User: The target is a bacterial polymerase beta nucleotidyltransferase domain-containing protein.

Target sequence: MMYQPLLKKLKDNFGDRLKTVVLFGSQARSKAVLNRDNDIFVVVDDLPQDPLKRLKQIRQTILYIPLQINFIAKTPEEVEHNLTPLLLEICVDGICLYGDEYFEHYRQRGLRALKQSGLKRKRVGKEWYWQFDEIPKKNWELTWEGFREFE

Starting minibinder: MEEFVDEVIERLKRHIKRNPDALTSLGSAAAFYVHALAARYGLSPEFGEEAVKAIREVLLRHKDLVFTDDVPKGKDEILEEAREALKKLMEER

Predicted structure:
């Protein structure tokens, strides 16, 4: 499989710290596009807080992998802290390459929050975007606990 | 008119404040909030695409700043440039 060398390198370097590896972005939505960047989301315990040190550590792990890879790397605490638009995209489109039980826990929470929100996915040209059917009150949030509105 | 811009920028500010590595995902957040809010203000999906492009051009100009120890200062500059880019785009529609 195309991603097995990547998975081996990540498992060898991080061991039990590696919680999940998820493919997202254009490759997750369409497998017919070669030569595109591979958007890879990883959850790893105890990553450096500094973004440059974090990215360097991850890229050193995959130095000789013959794929164009864009990493998004987070710790378990960072994932739990906030349901971001990127994490929501990952819940909807992501293909789990490793750590399916960990990922499915979050996927179900993200999809539930999305359903509560009333957001609908609409296609414009070659892209998808989210649009509300009913305009929420000014203060709203998507959270892992659900869609919330405030005053 | 500027209500759309203000709301998008407020959402990007919250995104940055809540996420320690937020600038690496700010483009995705911009795409989400621009399109999620566009219909509230009678804006077309095509305008939404132009708005996202304008914000991404700001991010590209600041890519090195995003990865430095000046992250808080860079965040303010990026948000102000994004605000001005969106205001200009609204005036041109």
């Amino acid at each position: 499989m195309m991603y097995q060398p990547l998975l081996k390198k990540l498992k060898d370097n991080f061991g039990d710290r590696l919680k999940t590896v998820v493919l997202f972005g254009s490759q997750a939505r369409s497998k017919a596009v070669l030569n595109r960047d591979n958007d890879i989301f990883v959850v790893v315990d105890d990553l450096p807080q500094d973004p440059l040190k974090r990215l360097k550590q991850i890229r050193q792990t995959i130095l000789y992998i013959p794929l164009q890879i864009n990493f998004i790397a987070k710790t378990p605490e960072e994932v739990e802290h906030n349901l971001t638009p990127l994490l929501l995209e990952i819940c909807v489109d992501g293909i789990c390459l490793y750590g399916d039980e960990y990922f499915e826990h979050y996927r179900q929470r993200g999809l539930r929050a999305l359903k509560q929100s009333g957001l609908k996915r609409k296609r414009v040209g070659k892209e998808w975007y989210w649009q509300f059917d009913e305009i929420p009150k000014k203060n709203w949030e998507l959270t892992w606990e659900g869609f919330r509105e405030f005053e | 008119m500027e209500e759309f811009v203000d709301e998008v920028i407020e959402r990007l500010k919250r995104h940055i404040k809540r996420n320690p590595d937020a600038l690496t995902s700010l483009g995705s957040a911009a795409a989400f909030y621009v399109h999620a809010l566009a219909a509230r203000y009678g804006l077309s999906p095509e305008f939404g695409e132009e708005a996202v492009k304008a914000i991404r051009e700001v991010l590209l100009r600041h890519k090195d700043l995003v990865f430095t120890d000046d992250v808080p200062k860079g965040k303010d500059e990026i948000l102000e440039e994004a605000r001005e880019a969106l205001k200009k785009l609204m005036e041109e529609r």

All structures and binding outcomes here are computed, and none has been tested experimentally.

What does the binder substitution F67E do?

Reply: Predicted binding is essentially unchanged, so the starting design remains the incumbent. Phe67, in a binder loop, rests against the target's Leu52, while glutamate finds no lasting partner. That hydrophobic contact appears dispensable.

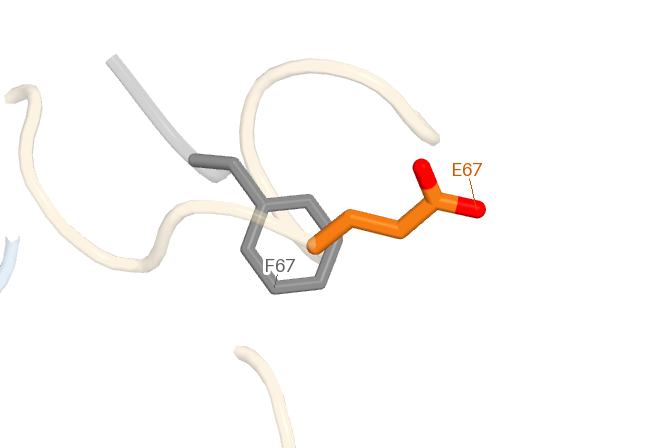
F67E with no target residue near enough to draw; close-ups show old side chains gray, new ones orange and target residues blue. Dashes in these pictures mark polar contacts in a single prediction; some don't hold up in repeat predictions, and the text doesn't count them.

User: What about F32V/Y33V?

Reply: Predicted binding is far weaker, with no reliable placement of the binder. Both helix 2 rings lie against the target's Pro85 and Trp140, and Phe32 also reaches Leu88, Leu119, Trp130 and Leu142. Valines are probably too short to fill this hydrophobic patch, though either change could dominate.

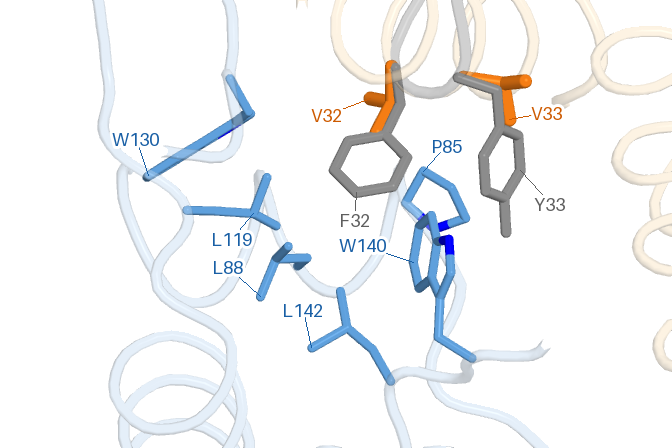
F32V/Y33V overlaid on the earlier pose, with target Pro85, Leu119, Trp130 and Trp140.

User: And T24A/H35Q?

Reply: This pair also gives much weaker predicted binding and an uncertain pose. In the incumbent's helix 2, Thr24 has no persistent target contact, while His35 packs against the target's Tyr129. Losing that ring-to-ring contact is a plausible cause, but it isn't tested alone.

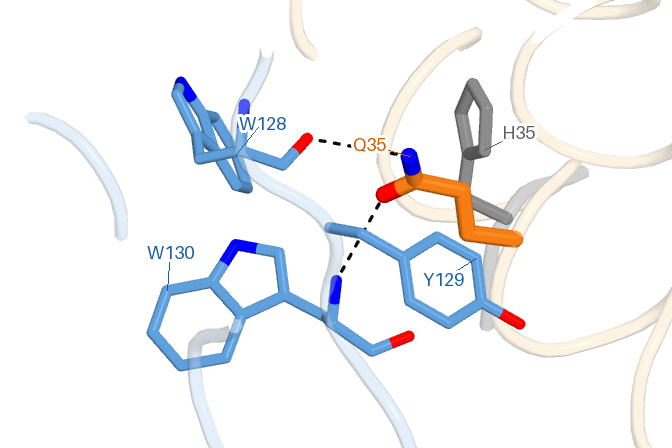
H35Q beside target Trp128, Tyr129 and Trp130.

User: How does A29R fare?

Reply: Binding is predicted to be far weaker, and the model cannot settle on a pose. Ala29, on helix 2, just grazes the target's Pro85. There is probably no room for a long, charged side chain against this largely nonpolar surface.

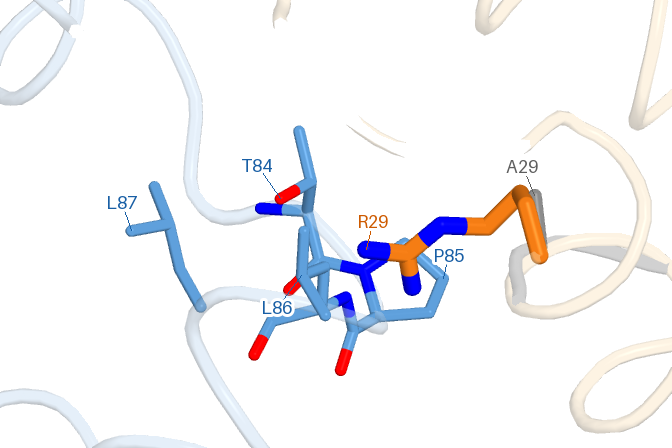
A29R overlaid on the earlier pose, with target Thr84, Pro85, Leu86 and Leu87.

User: What happens with P20S/A39Q?

Reply: Predicted binding is stronger, and this becomes the incumbent. Ala39 on helix 2 has no steady contact, whereas glutamine reaches the target's Gln131, Phe132 and Ile135 and hydrogen-bonds to the Phe132 backbone. Loop position 20 only skims the target either way. Gln39 seems the likelier contributor, though the substitutions arrive together.

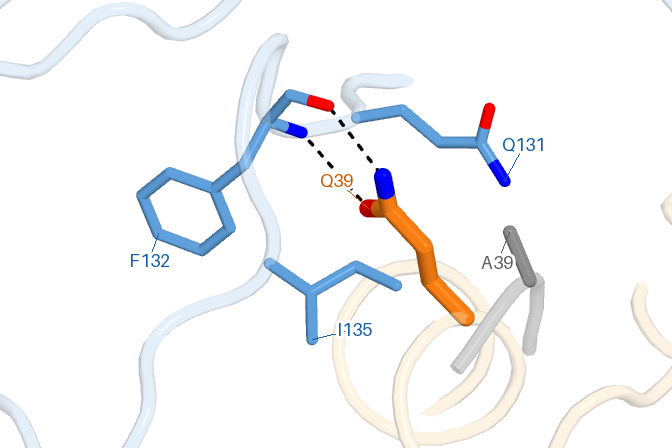
A39Q with target Gln131, Phe132 and Ile135.

User: And R14H/P45F on top of that?

Reply: They leave predicted binding much weaker. On helix 1, histidine loses Arg14's salt bridge to the target's Glu141. On helix 3, Phe45 keeps proline's contacts with target Val124 and Tyr129, but the binder's Glu49 comes away from Val124 and Glu127. The lost charge pair, the added bulk or both could be responsible.

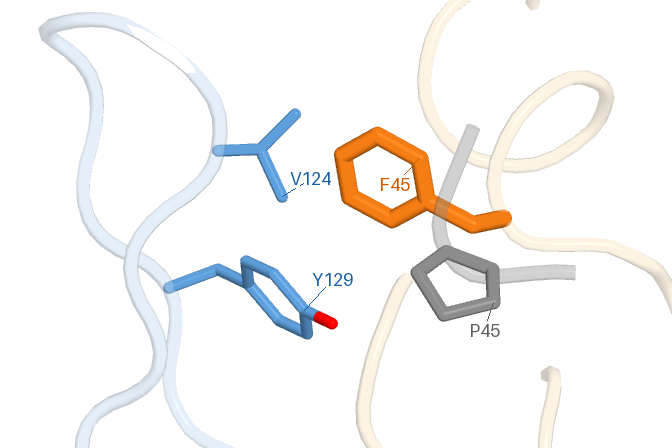
P45F with target Val124 and Tyr129.

User: What does Q39T do?

Reply: It strengthens predicted binding and is carried forward. Threonine gives up the target's Phe132 but stays against Ile135 and hydrogen-bonds to Gln131. The binder's Ala36 regains a backbone hydrogen bond with target Trp130, and its Arg11 forms a salt bridge with Glu141. Some other contacts go, but the shorter side chain may let helix 2 sit better.

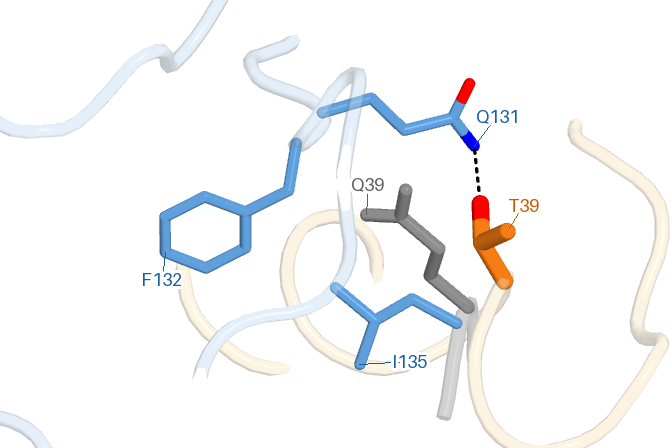
Q39T with target Gln131, Phe132 and Ile135.

User: How about S28A/A29E?

Reply: Far weaker binding is predicted, with no trustworthy pose. The incumbent's Ser28 lies against the target's Leu86, and its Ala29 beside Pro85. As with arginine, a larger, charged residue at 29 probably fits poorly, although losing the serine hydroxyl may contribute.

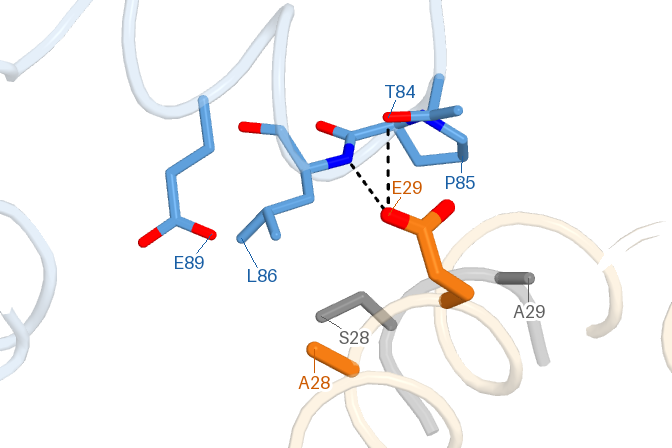
S28A/A29E with target Thr84, Pro85, Leu86 and Glu89.

User: And E49Y?

Reply: Predicted binding is weaker. Glu49 on helix 3 touches the target's Val124, while tyrosine lies against Glu127 instead. The trade may be unfavorable, but the contacts don't clearly explain why.

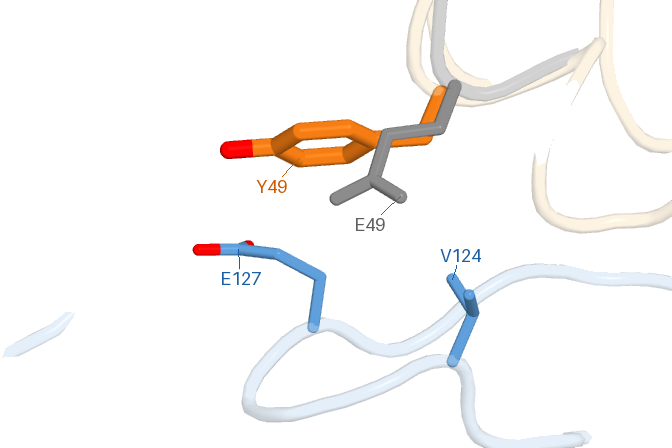
E49Y with target Val124 and Glu127.

User: What comes of A36V/L37Y/T39Q/D76L?

Reply: Stronger predicted binding makes this the new incumbent. Val36 keeps alanine's packing against the target's Phe132 and Trp140, perhaps filling the space better, though the Trp130 backbone bond goes. Gln39 recovers its Phe132 contacts. Position 37 still only brushes Trp140, and position 76, on helix 4, has no steady contact either way. The binder's Thr24 also gains a hydrogen bond to target Asn70. No single substitution can take the credit, especially as threonine outperformed glutamine at 39 earlier.

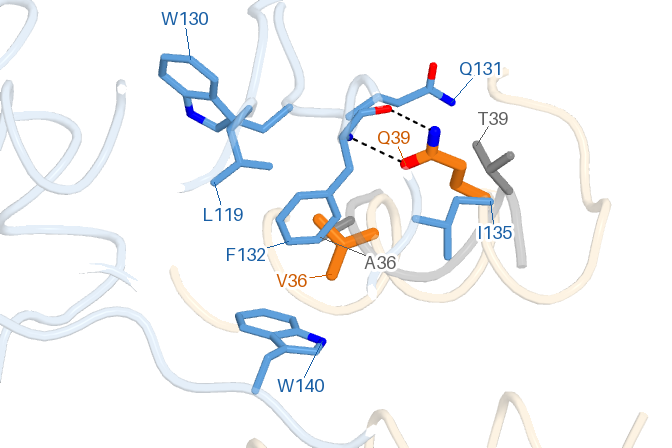
A36V and T39Q with target Trp130, Gln131, Phe132, Ile135 and Trp140.

User: What does E49F do from there?

Reply: Predicted binding holds about level, so the incumbent stays. Glu49 now touches the target's Val124 and like-charged Glu127. Phenylalanine keeps both contacts, removes the repulsion and adds Trp128 and Tyr129. However, the binder's Pro45 and Glu46 lose Val124, which may cancel the benefit.

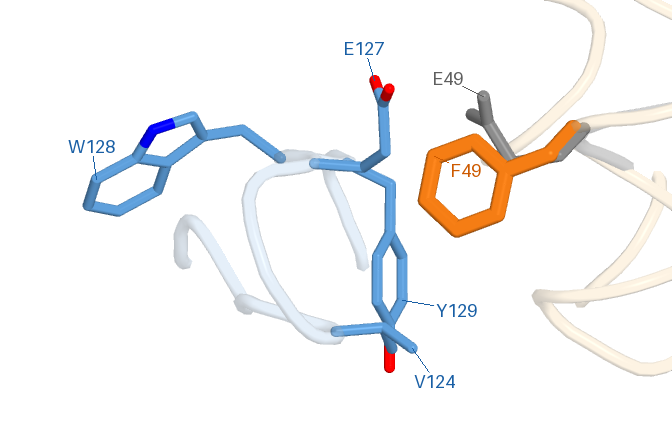
E49F with target Val124, Glu127, Trp128 and Tyr129.

User: And S20I/Q39A/E49L/T68S?

Reply: There is little change in predicted binding, and none is kept. Ile20 rests on the target's Pro51, which serine only grazes. Ala39 retains just Gln131, Leu49 keeps Val124 and Glu127, and loop position 68 still has no steady partner. Either Gln39's extra contacts are dispensable or the other substitutions compensate.

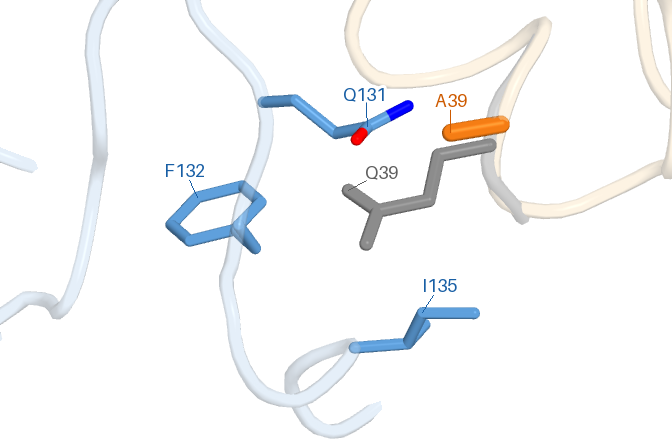
Q39A with target Gln131, Phe132 and Ile135.

User: How does G48M/L89A turn out?

Reply: Predicted binding comes out weaker. Methionine reaches the target's Tyr129 from helix 3, where glycine has no steady contact, and position 89 on helix 4 has none before or after. Elsewhere, the binder's His35 gains contacts with target Trp130, but its Thr24 loses Asn70 and its Arg18 loses Asn82. Methionine may shift the binder, or Ala89 may loosen its fold.

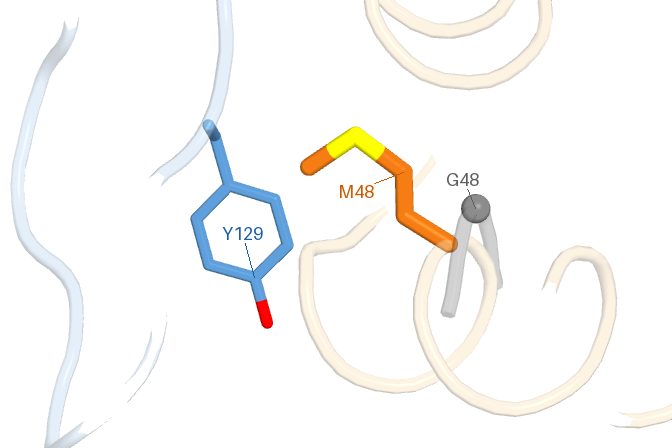
G48M with target Tyr129.

User: What about G48M/E49F?

Reply: This too weakens predicted binding. Met48 again meets the target's Tyr129, and Phe49 spreads over the same residues as before. The Asn70 and Asn82 contacts disappear again, as does binder Ala29's packing against Pro85. Since E49F alone is neutral, Met48 is the likely cause, perhaps by nudging the binder out of position.

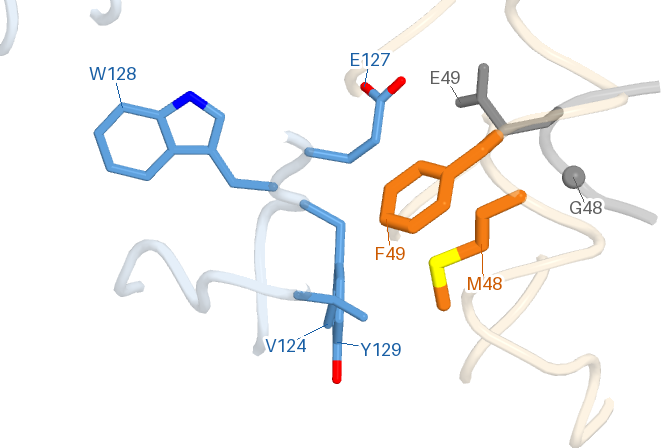
G48M/E49F with target Val124, Glu127, Trp128 and Tyr129.

User: And R40W/E49R?

Reply: Predicted binding stays about the same, and the incumbent stands. Arg40 on helix 2 touches the target's Ile135 and hydrogen-bonds to the Pro136 backbone. Tryptophan trades that bond for broader packing along Ile135 to Lys138 and on Trp140. Arg49 keeps Val124 and Glu127 without the like-charge pairing, yet the substitutions bring no net gain.

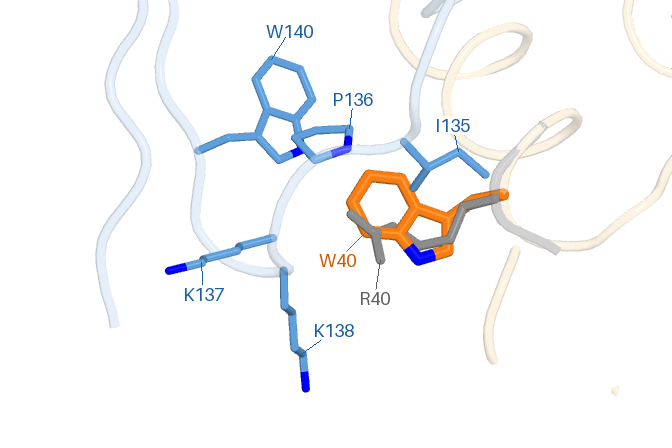
R40W with target Ile135, Pro136, Lys137, Lys138 and Trp140.

User: Which design is best overall?

Reply: The one from round ten, which differs from the start by P20S/A36V/L37Y/A39Q/D76L. Its predicted binding is far stronger than the starting design's, and its interface is modelled with confidence.

Final sequence: MEEFVDEVIERLKRHIKRNSDALTSLGSAAAFYVHVYAQRYGLSPEFGEEAVKAIREVLLRHKDLVFTDDVPKGKLEILEEAREALKKLMEER

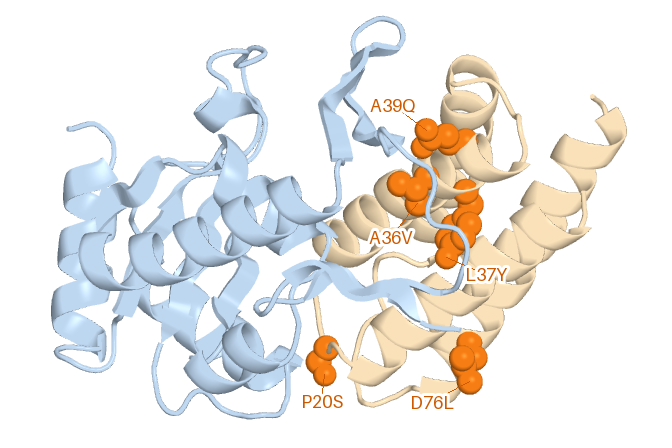
The final complex, with the target pale blue, the binder pale orange and side chains that differ from the start as orange spheres.

User: What does this target want from a binder?

Reply: The predictions favor an interface built on helix 2, with aromatic residues at 32 and 33 covering the target's Pro85, Leu119, Trp130 and Trp140. Around them go a small residue at 29, histidine at 35 against target Tyr129, and a compact nonpolar residue at 36 against Phe132 and Trp140. Threonine or glutamine suits position 39, packing on target Ile135 while making a hydrogen bond. On helix 1, the best design keeps Arg11 and Arg14 paired with the target's Glu141, and on helix 3 it keeps Pro45 against Val124 and Tyr129.

The predictions argue against shrinking both central aromatics, putting large charged residues at 29, placing methionine at 48, or combining histidine at 14 with phenylalanine at 45. Position 49 accepts several side chains without benefit, though tyrosine fares worse, and extra contacts at that edge are no guarantee of stronger predicted binding.